# Mutating a nanobody against an ASCH domain-containing protein

The target is an ASCH domain-containing protein: MKTLKFKPYFFEPLRSRKKMSTIRKSDKGLKKGDLVECWFEGTGFCLLRVVRRVEQVKFKDLKHNHAWFEGYRHVDLLKHELKSIYPDICGDTVLFQIIFERPTLPLQPFKIK

The starting nanobody, numbered sequentially rather than by an antibody scheme: QVKLEESGGGSVQAGGSLRLSCAASGHTYRIYAMGWFRQVPGKEREGVARIIISDGRTWYADSVRDRFTISQDNAKNTVYLQMNSLKLEDTAIYYCTLVRYDPEDPTVLMSVWGQGTQVTVSS

In silico complex, binder last:
Amino acid sequence: MKTLKFKPYFFEPLRSRKKMSTIRKSDKGLKKGDLVECWFEGTGFCLLRVVRRVEQVKFKDLKHNHAWFEGYRHVDLLKHELKSIYPDICGDTVLFQIIFERPTLPLQPFKIK
Amino acid sequence: QVKLEESGGGSVQAGGSLRLSCAASGHTYRIYAMGWFRQVPGKEREGVARIIISDGRTWYADSVRDRFTISQDNAKNTVYLQMNSLKLEDTAIYYCTLVRYDPEDPTVLMSVWGQGTQVTVSS
């Protein structure tokens, strides 16, 4: 099963879909259609998401549409957050935006048969 | 509302085997996964093995792959961890975990933890 870790403060933005993506320094082995468990460190909570797409982009090429998927109104706010997370980031740094959608889940009663 | 009861821990010499059991009781609806974590005192917990209830897919930490097997008993609301070829570094408290869907939003999962069972491997 594919997993991603998040700081706890991302739970509510991701749950509410204000944030619909994450930006990482690798693609994390993720591709369109993958079911991903999004774990929030120290909380015991997880969100299930499906990868809609993975977009490669350089830091200098981030635009307001990338920021909107991340829950920011302006790309400068996104760039500020990324510099905080990745202190050595520069304009040519290659990043991967992993864009999520909600899975379609059937209700399943628990029975270990 | 869900209770987890671990058993099967104890002491064994290196190269030996143990079988851990975890029985779920109470509100056992809408279970996504069950599994095992372990913790050496003073260190962070680490995932050991997990089974997805709906389709039987398993996951193992690299350190236990091919030595440990997770399985479920369809009749008893129970999962097992068969631990073979045990090593000194497998000594830890082993916690059963159960992950369930939130009743209001099935894309939200919540974890429940057992009390833990001690496994001690000696040379």
């Amino acid at each position: 099963m594919k997993t991603l870790k998040f700081k706890p403060y991302f739970f509510e933005p991701l749950r509410s879909r204000k944030k619909m993506s994450t930006i990482r320094k690798s693609d994390k082995g993720l591709k369109k259609g993958d079911l991903v468990e999004c774990w929030f460190e120290g909380t015991g909570f997880c969100l299930l998401r499906v990868v809609r797409r993975v977009e490669q982009v350089k830091f200098k090429d981030l635009k307001h549409n990338h920021a909107w998927f991340e829950g920011y109104r302006h790309v400068d706010l996104l760039k500020h957050e990324l510099k905080s997370i990745y202190p050595d980031i520069c304009g040519d740094t290659v990043l991967f935006q992993i864009i999520f959608e909600r899975p379609t889940l059937p209700l399943q009663p628990f029975k270990i048969k | 509302q869900v209770k987890l009861e671990e058993s099967g821990g104890g002491s064994v010499q290196a190269g030996g085997s143990l079988r851990l059991s975890c029985a779920a009781s109470g509100h056992t609806y809408r279970i996504y996964a069950m599994g095992w974590f372990r913790q050496v005192p003073g260190k962070e917990r680490e995932g050991v093995a997990r089974i997805i209830i709906s389709d039987g897919r398993t996951w193992y930490a690299d350190s236990v792959r091919d030595r440990f097997t997770i399985s479920q008993d369809n009749a008893k609301n129970t999962v097992y961890l068969q631990m073979n070829s045990l090593k000194l570094e497998d000594t830890a408290i082993y916690y059963c975990t159960l992950v369930r869907y939130d009743p209001e939003d099935p894309t939200v999962l919540m974890s429940v933890w057992g009390q833990g069972t001690q496994v001690t491997v000696s040379s």

All structures and binding effects here are computed predictions, not experimental findings.

## CDR2 and the middle of CDR3

Problem: Does the I52->W variant, changed in CDR2, retain less affinity than its parent, the starting nanobody?

Solution: No, it is predicted to hold more. Isoleucine only grazes target M1, whereas tryptophan rests against it and hydrogen-bonds to target E37. The larger side chain probably helps by reaching the greasy methionine. This variant becomes the parent for the next step.

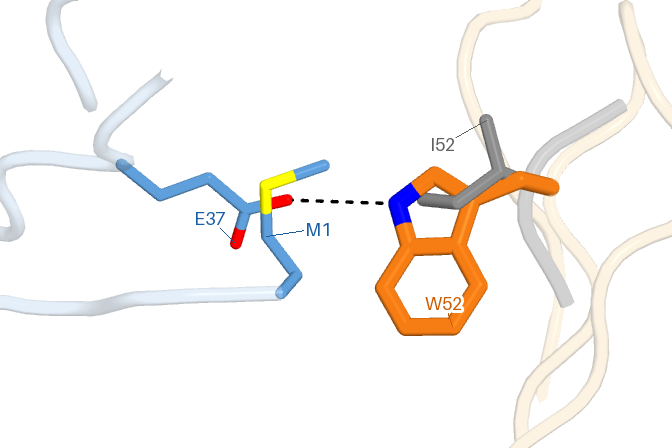
I52->W beside target M1 and E37, with the old side chain gray, the new one orange and target residues blue. Here and below, any dashes link polar atoms that lie close in one sampled model; a bond that most other predictions lack is treated as absent in the text.

Problem: Does D105->S, in CDR3, weaken binding?

Solution: Yes, in the prediction it does. Aspartate forms a salt bridge with target R102, while the short, neutral serine finds no lasting partner. A new contact between binder P106 and target L107 apparently cannot make up for the lost charge pair. D105 stays.

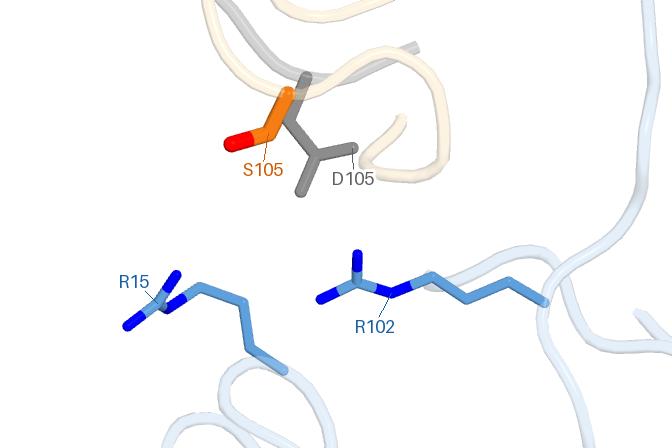
D105->S with target R15 and R102.

Problem: What's the binding outcome of Y101->G, also in CDR3?

Solution: No meaningful shift is predicted. Tyrosine only brushes target L48, and glycine makes no stable contact, though binder V108 picks up target F11. The ring seems to contribute little in this parent, which is kept.

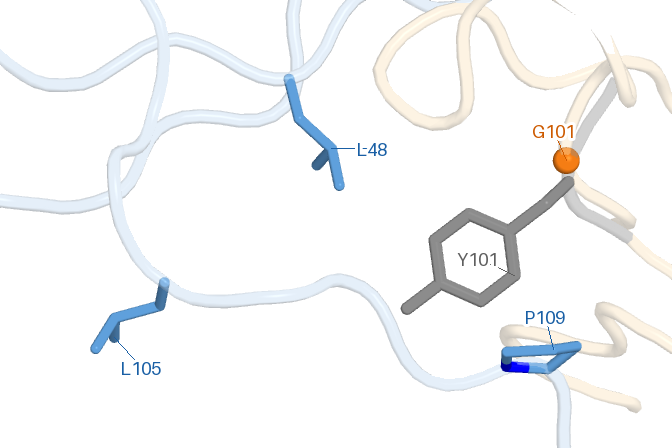
Y101->G with target L48, L105 and P109.

Problem: Should Y101->W go into the affinity-maturation round?

Solution: No; it seems to undermine predicted binding. Tryptophan trades the faint touch on target L48 for real contact with target L107, but binder T107 comes away from target P103. The bulkier ring may disturb the surrounding loop, so Y101 remains.

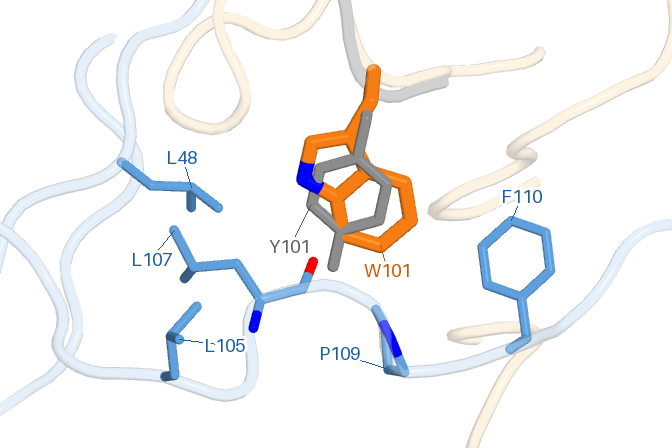
Y101->W with target L48, L105, L107, P109 and F110.

Problem: Does the W52->L variant retain less affinity than the parent?

Solution: No, it is expected to retain about the same. Leucine still leans on target M1 but cannot hydrogen-bond to target E37. This suggests that nonpolar contact with the methionine matters more than that bond. With nothing gained, W52 is kept.

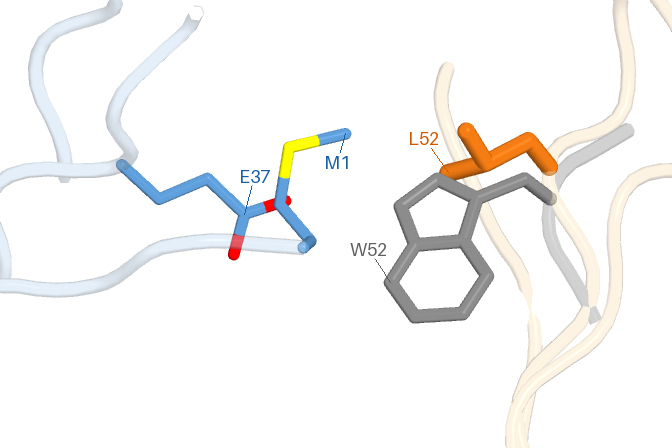
W52->L with target M1 and E37.

## CDR3 beside target W39 and G44

Problem: Does S111->L weaken binding?

Solution: No, it strengthens predicted binding. The backbone hydrogen bond to target G44 survives, while serine's side-chain bond to that residue gives way to leucine nestling against target W39 and G44. Covering an aromatic ring and a glycine plausibly pays better than the small polar contact. Binder framework residue N77 also gains contact with target I112 and a hydrogen bond to the backbone of target K113. The parent is now I52->W + S111->L.

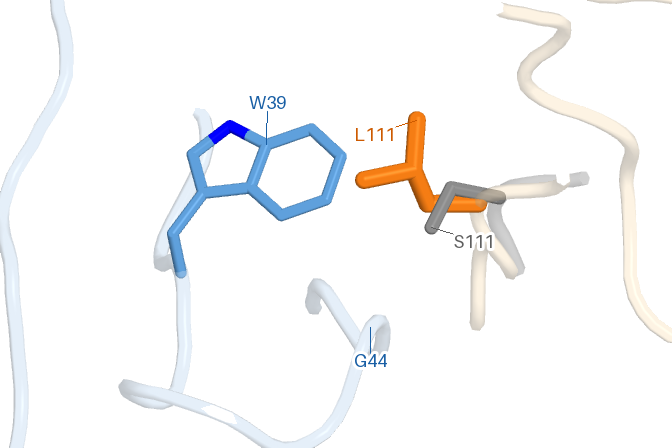
S111->L with target W39 and G44.

Problem: What's the binding outcome of L111->A?

Solution: A predicted reduction. Alanine keeps the backbone bond and still meets target W39, but no longer lies snugly against target G44. Binder Y29 also loses target K111, and binder I31 and N77 lose target I112. A methyl group is probably too small for this site, and leucine stays.

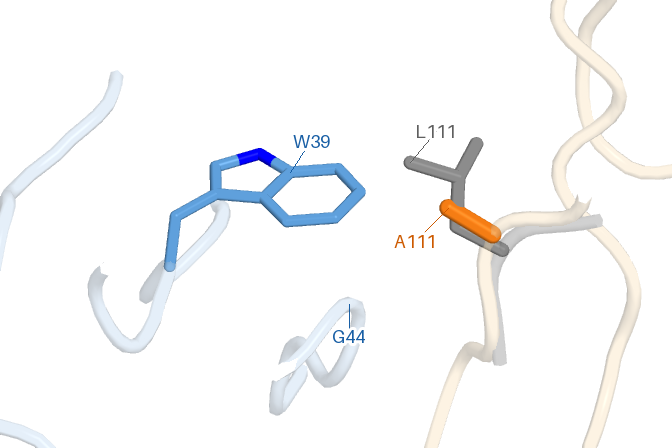
L111->A with target W39 and G44.

## CDR2 facing target M1 and E37

Problem: Should R57->Q go into the affinity-maturation round?

Solution: Optional; predicted binding seems unaffected. Arginine only skims target M1, and glutamine makes no persistent contact. Binder I31 and N77 let go of target I112, and N77 of target K113, which suggests these contacts are dispensable. The parent is unchanged.

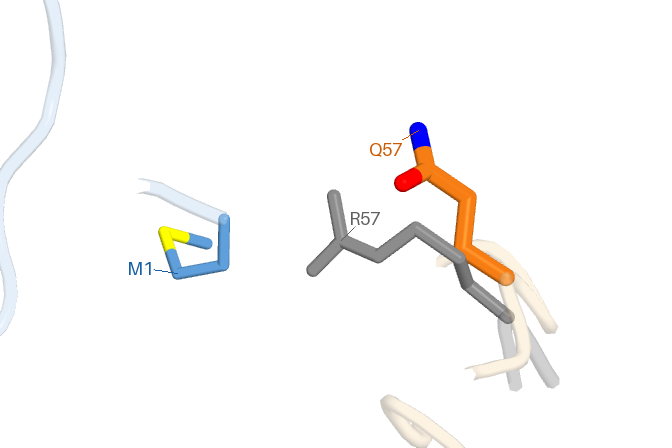
R57->Q with target M1.

Problem: Does the W52->R variant retain less affinity than the parent?

Solution: Yes, it is predicted to retain less. Arginine still lies against target M1, but the hydrogen bond to target E37 disappears and no salt bridge replaces it. The binder's Y29 and N77 also lose their links to target K111 and K113, respectively. Since leucine manages without the E37 bond, the likelier problem is a charge where a nonpolar group fits better. W52 stays.

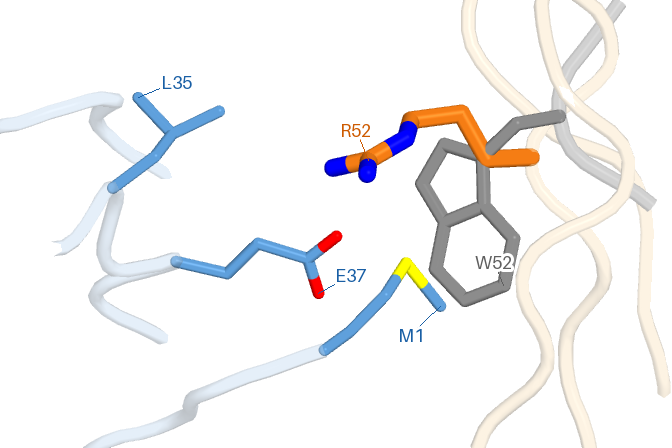
W52->R with target M1, L35 and E37.

Problem: Does R50->W weaken binding?

Solution: Yes, predicted binding falls sharply. Arginine forms a salt bridge with target E37, which a bulky, neutral tryptophan cannot reproduce. The variant cannot be placed reliably on the target, so its contacts are unknown; lost charge and crowding are both plausible causes. R50 is retained.

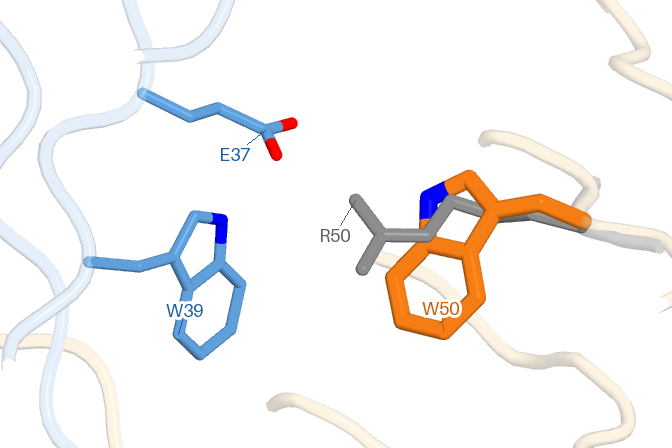
R50->W, laid onto the parent's pose, with target E37 and W39.

## Along CDR3

Problem: What's the binding outcome of V99->Y?

Solution: A reduction in modelled binding. Both side chains sit against target W39, but with tyrosine, binder Y32 loses its close fit to target E37, binder W52 its hydrogen bond to E37, and binder I31 its contact with target I112. A new salt bridge from binder D105 to target R15 does not compensate. The larger ring may unsettle the arrangement around E37, and valine stays.

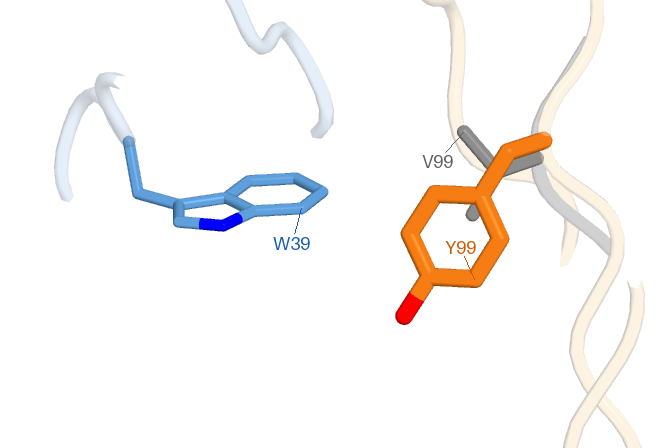
V99->Y with target W39.

Problem: Should Y101->N go into the affinity-maturation round?

Solution: No; it seems to undermine predicted binding severely. In the current parent, tyrosine rests on target L107 and P109. Asparagine hardly reaches L107, and binder N77 loses its bond to target K113. A polar amide may suit this nonpolar patch poorly, but glycine was tolerated in an earlier parent, so lost contact alone does not explain the size of the drop. Y101 is kept.

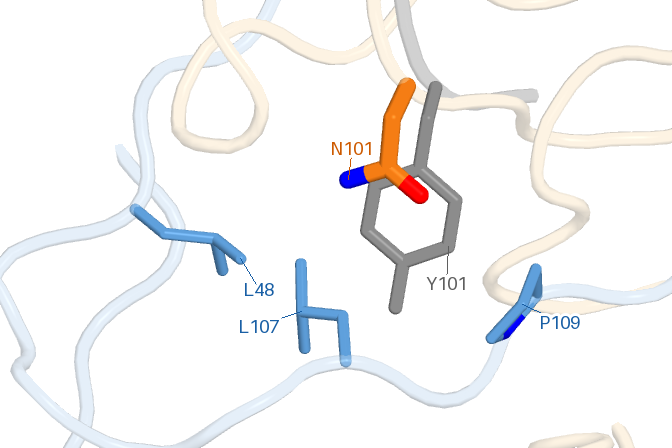
Y101->N with target L48, L107 and P109.

Problem: Does the V108->F variant retain less affinity than the parent?

Solution: No, it is computed to hold more. Valine touches target R15 and L47; phenylalanine keeps these and also reaches target F11 and F45. Its ring probably fills this largely hydrophobic site between helix and strand more completely. Binder T107 gains contact with target R102, while binder Y29, I31 and N77 slip away from target K111 and I112. The parent becomes I52->W + S111->L + V108->F.

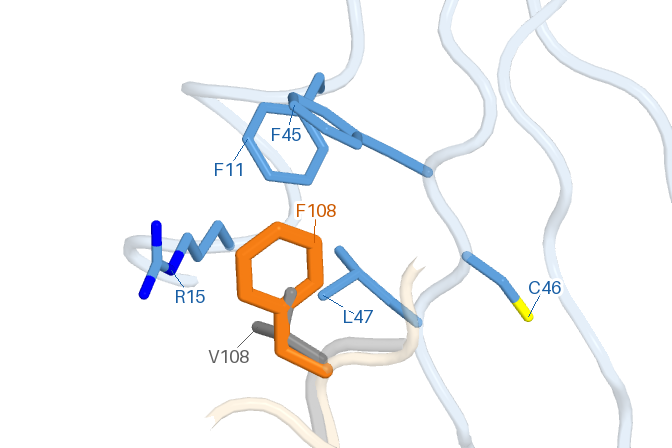
V108->F with target F11, R15, F45, C46 and L47.

## Loop positions in CDR2 and CDR3

Problem: Does D55->T, in CDR2, weaken binding?

Solution: No, predicted binding looks unaffected. Neither residue engages the target steadily, which probably explains why removing the charge matters little. Binder T107 loses its hydrogen bond and close contact with target R102 at no evident cost. The parent stands.

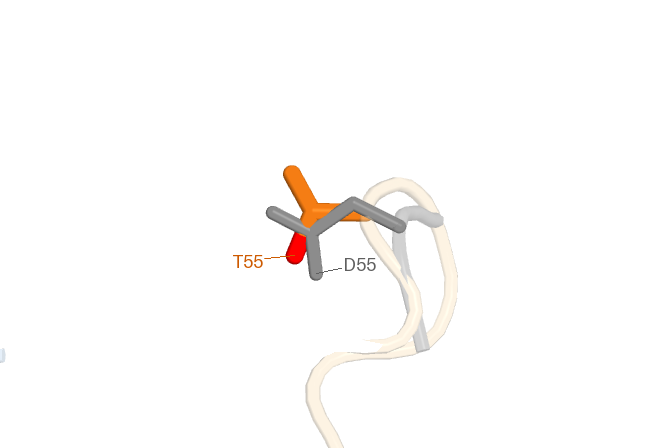
D55->T, with no target residue near enough to be drawn.

Problem: What's the binding outcome of the neighboring S54->N?

Solution: No meaningful shift in the prediction. Serine lightly touches target Q108 and P109, and asparagine just grazes Q108. Exchanging small polar residues at so loose a contact seems to matter little, and S54 remains.

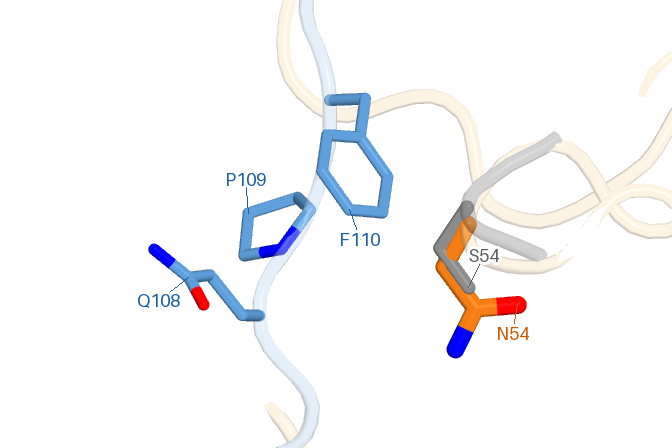
S54->N with target Q108, P109 and F110.

Problem: Should D102->Y, in CDR3, go into the affinity-maturation round?

Solution: Optional; computed binding seems unaffected. Aspartate and tyrosine both only skim target R15, so no salt bridge is lost and no firm ring contact is gained. Binder I31 and N77 regain target I112 without apparent benefit. The mutation is not carried forward.

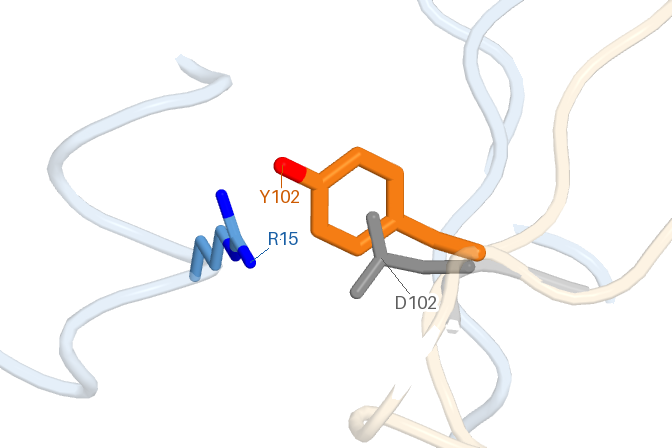
D102->Y with target R15.

## CDR1 and CDR3 on the target's strands

Problem: Does the Y32->V variant, changed in CDR1, retain less affinity than the parent?

Solution: Yes, it is predicted to retain far less. Tyrosine hydrogen-bonds to target E37 and presses against E37 and target L48. Valine has neither the hydroxyl nor the reach, which may be why no trustworthy bound arrangement emerges. Y32 stays.

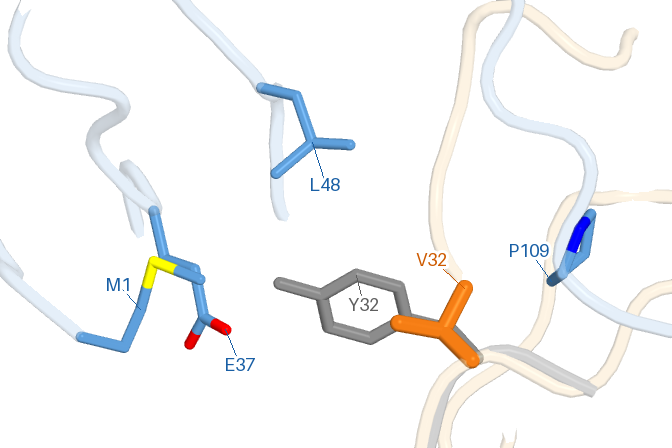
Y32->V, laid onto the parent's pose, with target M1, E37, L48 and P109.

Problem: Does L111->F weaken binding?

Solution: Yes, it weakens predicted binding greatly. Phenylalanine keeps the backbone bond to target G44 and the contact with target W39, but loses leucine's close fit against G44. The contacts alone do not explain so large a drop, though a rigid ring may fit poorly here. Leucine is retained.

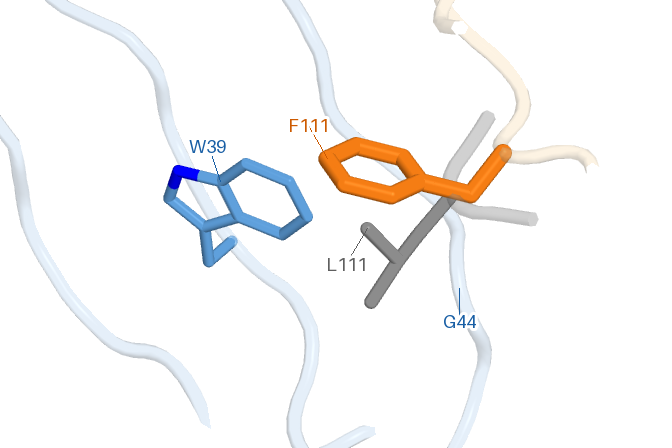
L111->F with target W39 and G44.

## The whole interface

The best design carries I52->W + V108->F + S111->L. It is predicted to bind far better than the starting nanobody, with a confidently modelled interface.

Its sequence is: QVKLEESGGGSVQAGGSLRLSCAASGHTYRIYAMGWFRQVPGKEREGVARIWISDGRTWYADSVRDRFTISQDNAKNTVYLQMNSLKLEDTAIYYCTLVRYDPEDPTFLMLVWGQGTQVTVSS

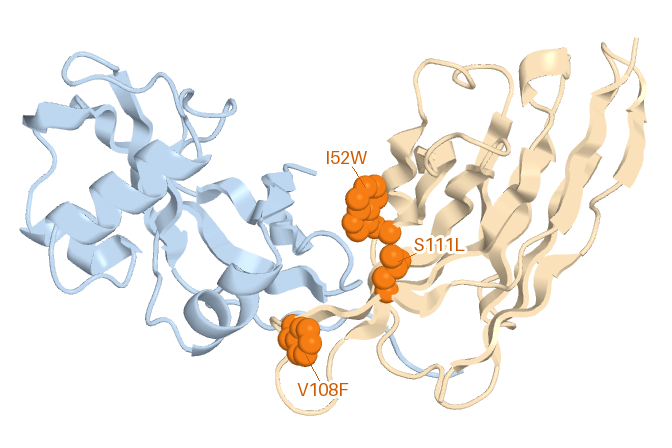
The final complex, with the target pale blue, the binder pale orange and the side chains that differ from the start as orange spheres.

The predictions favor a CDR3 that runs alongside the target like an extra strand, with the backbones of binder T107, L109 and L111 hydrogen-bonding to target L48, C46 and G44. Along it, they favor an aromatic ring at binder 108, among target F11, R15, F45 and L47, and leucine at binder 111, against target W39 and G44. Binder M110 covers target F45, though no step tests it.

Around target E37, the predictions favor binder R50 for its salt bridge and Y32 for its ring and hydroxyl. They also favor tryptophan or leucine at binder 52 against target M1, a compact valine at 99 against target W39, and an aspartate at 105 paired with target R102.

They disfavor giving up R50, Y32 or D105, and placing arginine at binder 52, tyrosine at 99, tryptophan or asparagine at 101, or serine, alanine or phenylalanine at 111. The mutations tried at binder 54, 55, 57 and 102 leave predicted binding about the same.